# A minibinder against a DUF123 protein from Sulfolobaceae

The binder covered an exposed strand edge on the target, a DUF123 domain-containing protein from Sulfolobaceae, along with the neighboring helices and the C-terminal tail. Its second strand paired with that edge, its third helix lay across a largely hydrophobic surface, and its first helix reached the tail. All structures and outcomes described here were computed, and none was measured.

Target sequence: MKGYIAFLRCRGGEVRTKAKAFHIEDGFYAYVGSCGKNCAKRVSRHMKREKSKKHWHIDYLTSELCEVTAVLVLNRGEKEIVNYMFKRGYHHVKGFGSSDDNTFPSHLFKIDMISLLSSISSLLKW

Starting binder, 82 residues: QEEEMEKEMQKFFQEIKEALKKVNDTLAKFFAKLEFVIEKNDGRPVLIIYAFDDDDGDDDDDIEKLIKLIMLLIAYFILLRN

Here is the predicted structure of the unmutated complex.
Amino acid sequence: MKGYIAFLRCRGGEVRTKAKAFHIEDGFYAYVGSCGKNCAKRVSRHMKREKSKKHWHIDYLTSELCEVTAVLVLNRGEKEIVNYMFKRGYHHVKGFGSSDDNTFPSHLFKIDMISLLSSISSLLKW
Amino acid sequence: QEEEMEKEMQKFFQEIKEALKKVNDTLAKFFAKLEFVIEKNDGRPVLIIYAFDDDDGDDDDDIEKLIKLIMLLIAYFILLRN
Repeated sequence: MKGYIAFLRCRGGEVRTKAKAFHIEDGFYAYVGSCGKNCAKRVSRHMKREKSKKHWHIDYLTSELCEVTAVLVLNRGEKEIVNYMFKRGYHHVKGFGSSDDNTFPSHLFKIDMISLLSSISSLLKW
Repeated sequence: QEEEMEKEMQKFFQEIKEALKKVNDTLAKFFAKLEFVIEKNDGRPVLIIYAFDDDDGDDDDDIEKLIKLIMLLIAYFILLRN
């Protein structure tokens, strides 16, 4: 089973899905999803702004406020990856991408790039 | 500019790999199996990383460390992108 993390650069604003509105801050986000049958096709879809039909919550992000900057594809299921993101304590956007998930309240996380970059020097000192 | 970015990413990848060999051989082996591609989307570079390993060592601690290292790679790429 294969999942992915899509890394997004977003402008601030509001994203309206069919059921709910979400506040997005200017900055970086990570969205966790599943590949389905073909990871490359799913990744390619998220890189495009124009979509004839929005199927997933991330489609509402990539069509307006956000662009994909990076994608990590893993041999792990979507929920397993979401569990990691919560374990690390990333802030989440409540209710985003989680309507089918009884365990986790979000699949969209705010990422502090300054904090991540500051960790690079400690890694290189090993 | 894209060729320079790819060279910088390869350099950083090698530095992490060498650092890992000194402290965690298992994680170093996982990291060495990573593949990445830089693709253009409307003239802007996008980093795609595939972390597919066939190793049945699915210790949650190792995968968490691997994801953290990959997120550091991505953060560095985003810095270079700007």

Each design made changes to the binder's parent sequence, meaning the best version so far, and was compared with it.

## The third helix and the paired strand

With K to D at position 68, the predicted association was favored over that of the starting binder. The lysine on the third helix had placed its positive charge near the target's R88. Aspartate formed a salt bridge with that arginine, hydrogen-bonded to the target's Y84 and packed against its L123, while the binder's E64 also reached R88. Turning repulsion into attraction probably explained the gain, and this became the parent sequence.

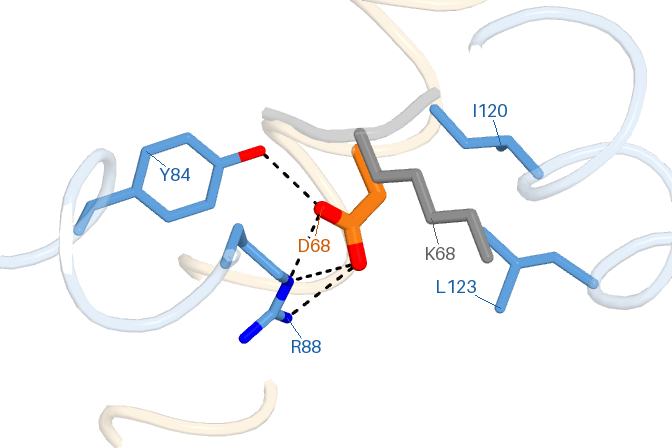
K to D at position 68 near target Y84, R88, I120 and L123, with the old side chain gray, the new one orange and target residues blue. Each close-up shows one of several predicted models, with close polar atoms joined by dashes; only those that persist from model to model count as bonds in the text.

Changing A to N at position 51 and K to Q at position 65 compromised predicted affinity. The strand's backbone bond from position 51 to target V73 survived, but the adjacent binder F52 lost its packing against target K2, V73 and L74. On the third helix, position 65 gave up target W126 and only grazed R88. Either change could have been responsible.

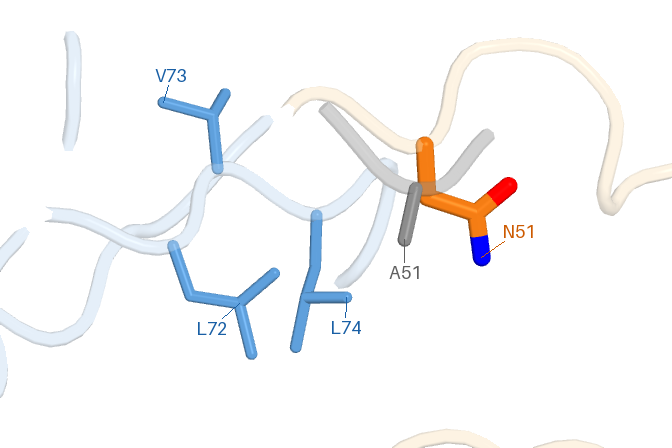
A to N at position 51, with target L72, V73 and L74.

L to W at position 47 with F to S at position 77 gave a large predicted loss. Leucine's backbone had bonded to target T69 and V71, whereas tryptophan's held only V71. Serine lost the phenylalanine's faint touch on T69, and binder R81 let go of target E67 and T69. This end of the interface seemed to loosen, though the changes were not separated.

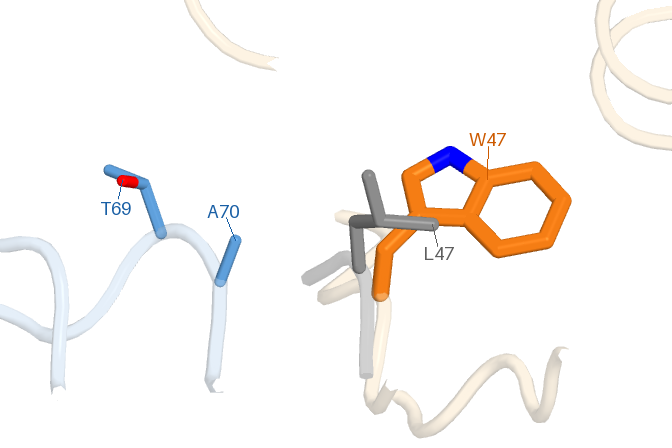
L to W at position 47, with target T69 and A70.

For the binder carrying E to Y at position 64, on the third helix, the modelled association was on par with the parent's. Tyrosine gave up salt bridges to target K87 and R88, kept the packing on Y84 and K87, and hydrogen-bonded to N83, apparently an even trade.

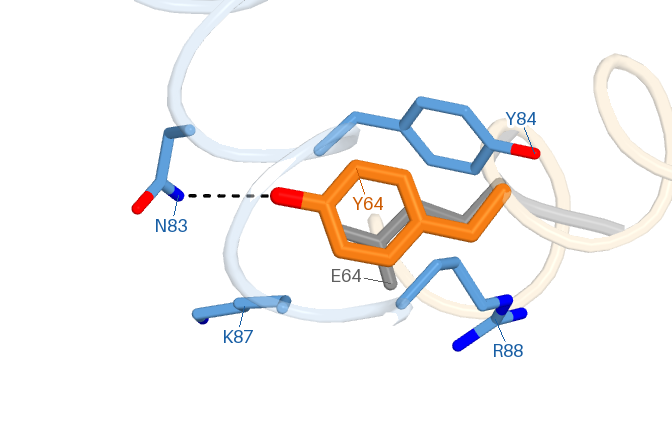
E to Y at position 64, with target N83, Y84, K87 and R88.

## The helices and the target's C-terminal region

Changing V to K at position 23 and R to Q at position 81 spared predicted affinity. On the first helix, lysine rested against target W126 as valine had. At the end of the third, glutamine lost arginine's salt bridge to target E67 and its contact with T69. That bridge may have been dispensable, or offset by new packing elsewhere along the helix.

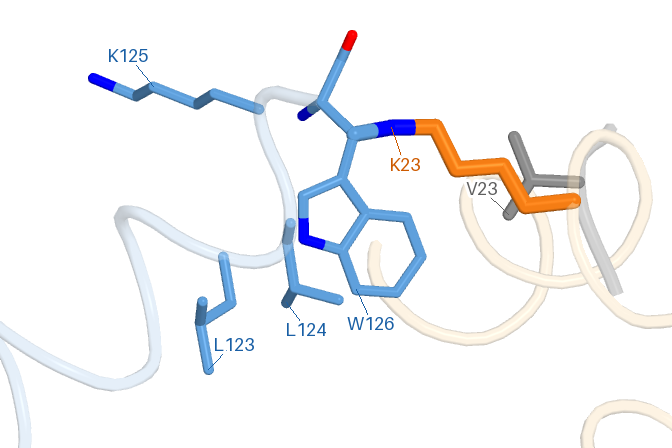
V to K at position 23, with target L123, L124, K125 and W126.

L to F at position 79 brought a predicted loss. The larger ring left target L117 for F28, I111, D112 and M113, while binder I78 lost its own contact with M113. Although it reached more of the target, phenylalanine may have disturbed the seating of the third helix.

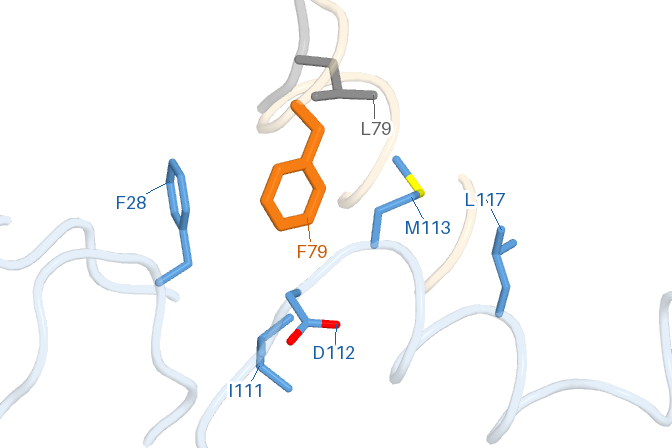
L to F at position 79, with target F28, I111, D112, M113 and L117.

With I to V at position 49 and L to I at position 72, the predicted association was favored over the parent's. Valine preserved the strand's bonds to target V71 and V73 and its packing on L72. Isoleucine, on the third helix, added target L116 to its contacts with L117 and I120. The first helix also gained packing, with F12, I16 and L20 meeting target L117, I120 and L124, respectively. A snugger hydrophobic fit was the likely benefit, and both changes entered the parent sequence.

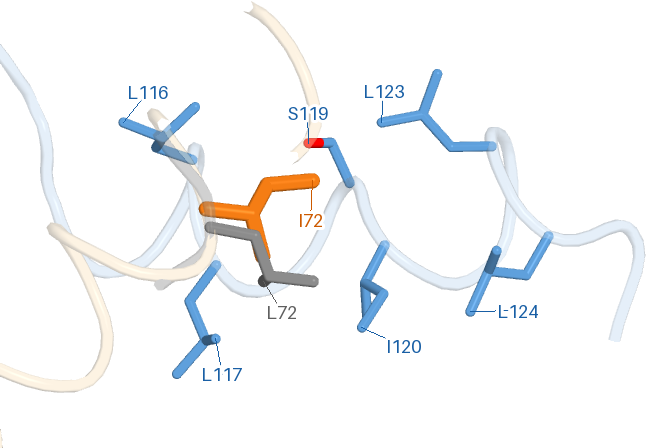
L to I at position 72, with target L116, L117, S119, I120, L123 and L124.

Changing V to Q at position 23 and D to V at position 53 boosted predicted affinity. Valine 23 had only brushed the target's tail in this parent, whereas the longer, polar glutamine packed on L124 and K125 and hydrogen-bonded to the K125 backbone. Binder F12 and A19 also met target W126. In the loop after the strand, position 53 traded a salt bridge with target R76 for a backbone bond to N75. Both changes were kept, with their separate contributions unknown.

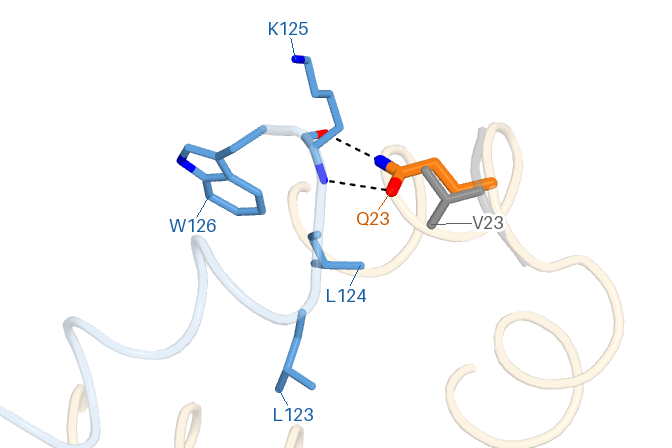
V to Q at position 23, with target L123, L124, K125 and W126.

## Along the strand edge and its flanks

E to D at position 15 with D to W at position 55 gave predicted parity. The shorter acid on the first helix still lay against target W126. In the loop, tryptophan lost the salt bridge to target R76 and barely reached N75 or R76, suggesting that this bridge contributed little.

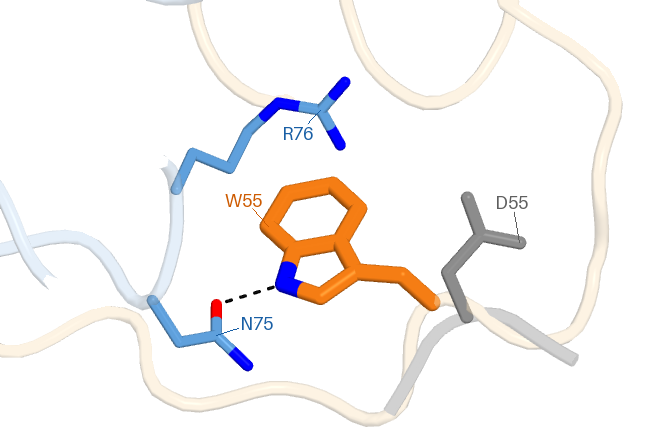
D to W at position 55, with target N75 and R76.

With A to G at position 51, the computed association matched the parent's. The bond to target V73 ran through the backbone and persisted, so alanine's methyl group appeared unnecessary.

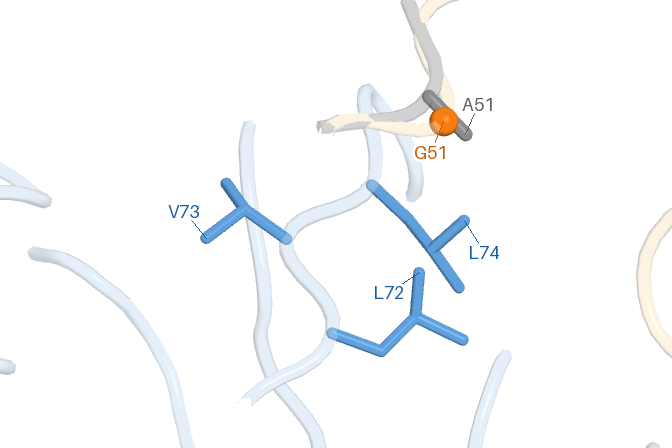
A to G at position 51, with target L72, V73 and L74.

The change of I to L at position 67 left predicted affinity about the same. This third-helix residue packed on target L74 and Y84 either way, as might be expected for hydrophobic side chains of equal size.

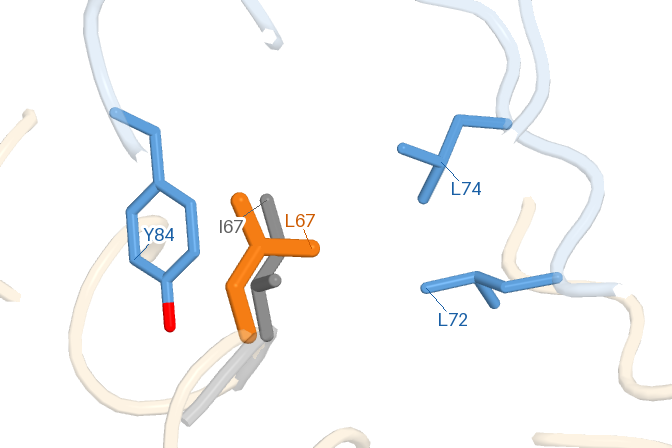
I to L at position 67, with target L72, L74 and Y84.

F to H at position 12 with I to S at position 48 produced a large predicted loss. Phenylalanine had packed on target L117, I120 and W126, while the more polar histidine made no lasting contact. Position 48, on the strand, scarcely met the target in either form, but serine could have weakened the binder's own core. Either loss of hydrophobic character might have been costly.

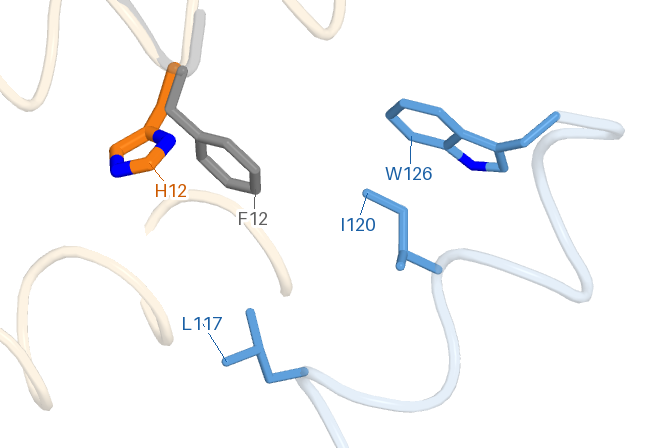
F to H at position 12, with target L117, I120 and W126.

For the binder carrying L to Y at position 69, the predicted association was level with the parent's. Tyrosine kept the third helix's packing on target L123 and L124 and added a hydrogen bond to the L123 backbone. Binder Q23 lost its packing on L124 and D68 its packing on L123, perhaps cancelling the benefit.

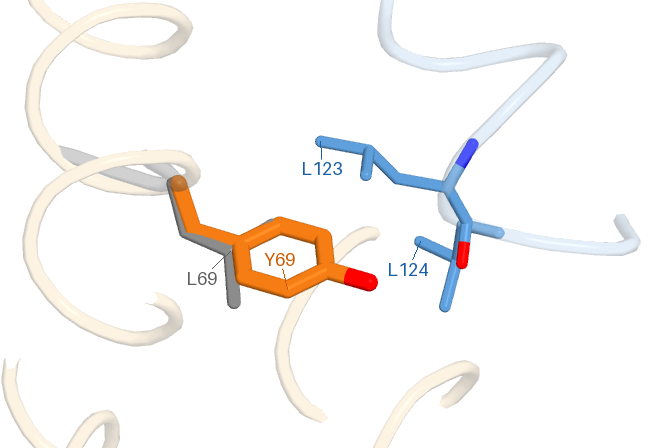
L to Y at position 69, with target L123 and L124.

Changing L to N at position 47 severely compromised predicted affinity. As with tryptophan, the backbone bond to target V71 remained and the one to T69 disappeared. Binder V46 also left T69, and the first helix lost some packing. Since both a bulky and a small polar replacement shortened the pairing, leucine probably helped hold the strand in position.

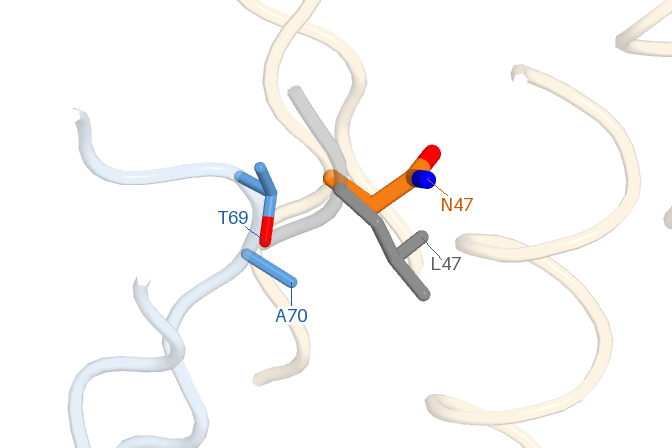
L to N at position 47, with target T69 and A70.

## The loop, the helices and the strand

F to L at position 52 with I to L at position 67 yielded predicted parity. Leucine in the loop covered target K2, V73, L74 and N75 as phenylalanine had, so a ring seemed unnecessary, although binder V53 lost its bond to N75. Position 67 again kept its contacts with target L74 and Y84.

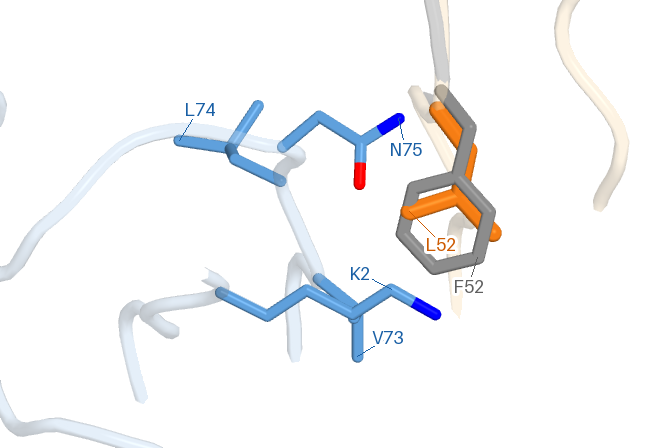
F to L at position 52, with target K2, V73, L74 and N75.

With Q to F at position 23 and R to L at position 81, the predicted association was disfavored relative to the parent's. Phenylalanine could not replace glutamine's hydrogen bond to target K125 and only skimmed L124, while binder F12 lost its hold on target L117, I120 and W126. Leucine gave up target E67 and T69. Because losing R81 had been tolerated earlier, the first helix was the likelier cause, though this was not isolated.

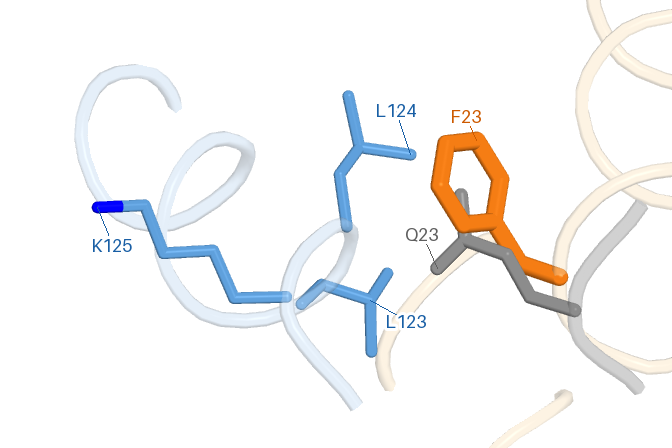
Q to F at position 23, with target L123, L124 and K125.

The change of V to M at position 53 spared predicted affinity. The loop's backbone bond to target N75 remained, and methionine's added packing on R76 brought no evident benefit.

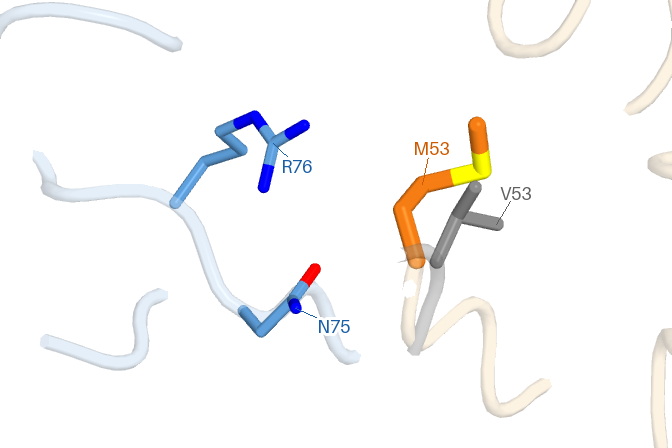
V to M at position 53, with target N75 and R76.

V to I at position 49 with I to A at position 67 came out at predicted parity. Restoring isoleucine preserved the strand contacts with target V71, L72 and V73, while alanine lost target L74 but kept Y84. This hinted, without proving it, that the earlier paired gain owed more to position 72 than to position 49.

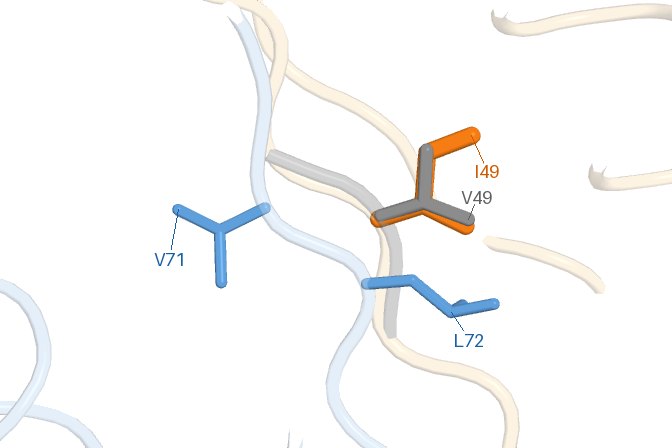
V to I at position 49, with target V71 and L72.

With I to L at position 16, the modelled association was on par with the parent's. This first-helix residue still packed on target I120 and W126, and the loss of target L117 by binder F12 and I72 carried no clear cost.

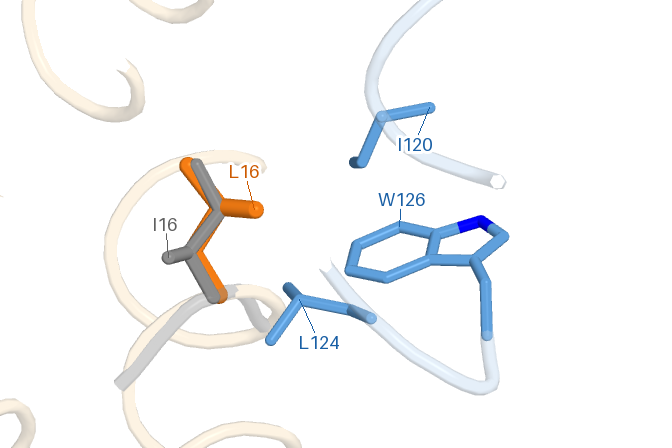
I to L at position 16, with target I120, L124 and W126.

## What the target wanted from a binder

The best design carried Q23, V49, V53, D68 and I72. It was predicted to bind far better than the starting binder, with a confidently modelled interface.

Final binder: QEEEMEKEMQKFFQEIKEALKKQNDTLAKFFAKLEFVIEKNDGRPVLIVYAFVDDDGDDDDDIEKLIDLIMILIAYFILLRN

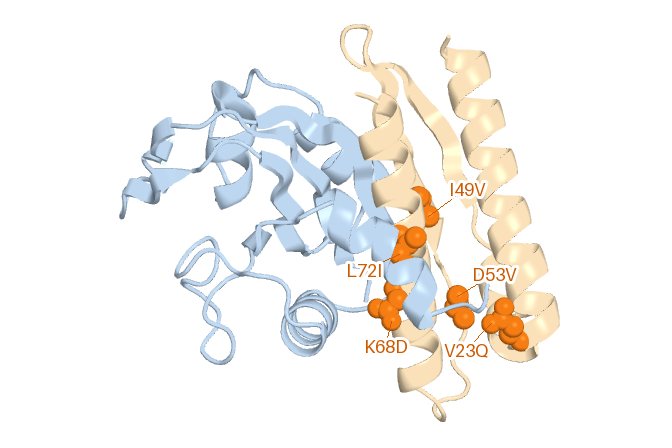
The final complex, with the target pale blue, the binder pale orange and side chains that differ from the start as orange spheres.

The predictions favored an intact backbone pairing of binder positions 47, 49 and 51 with target T69, V71 and V73, with leucine at 47. They favored an acid at binder position 68, facing target R88. Over the target's L116, L117, I120 and W126, they favored hydrophobic packing from binder F12 and aliphatic residues at 16, 72 and 79. Glutamine at 23, bonding to the target's tail, also appeared useful, although the evidence for positions 12, 23 and 72 came from paired changes.

The predictions argued against lysine at binder position 68, asparagine or tryptophan at 47, phenylalanine at 79, and polar replacements at 12 and 48 together. Positions 64, 67 and 69 and the loop after the strand were more forgiving, and extra contacts alone did not reliably improve predicted binding.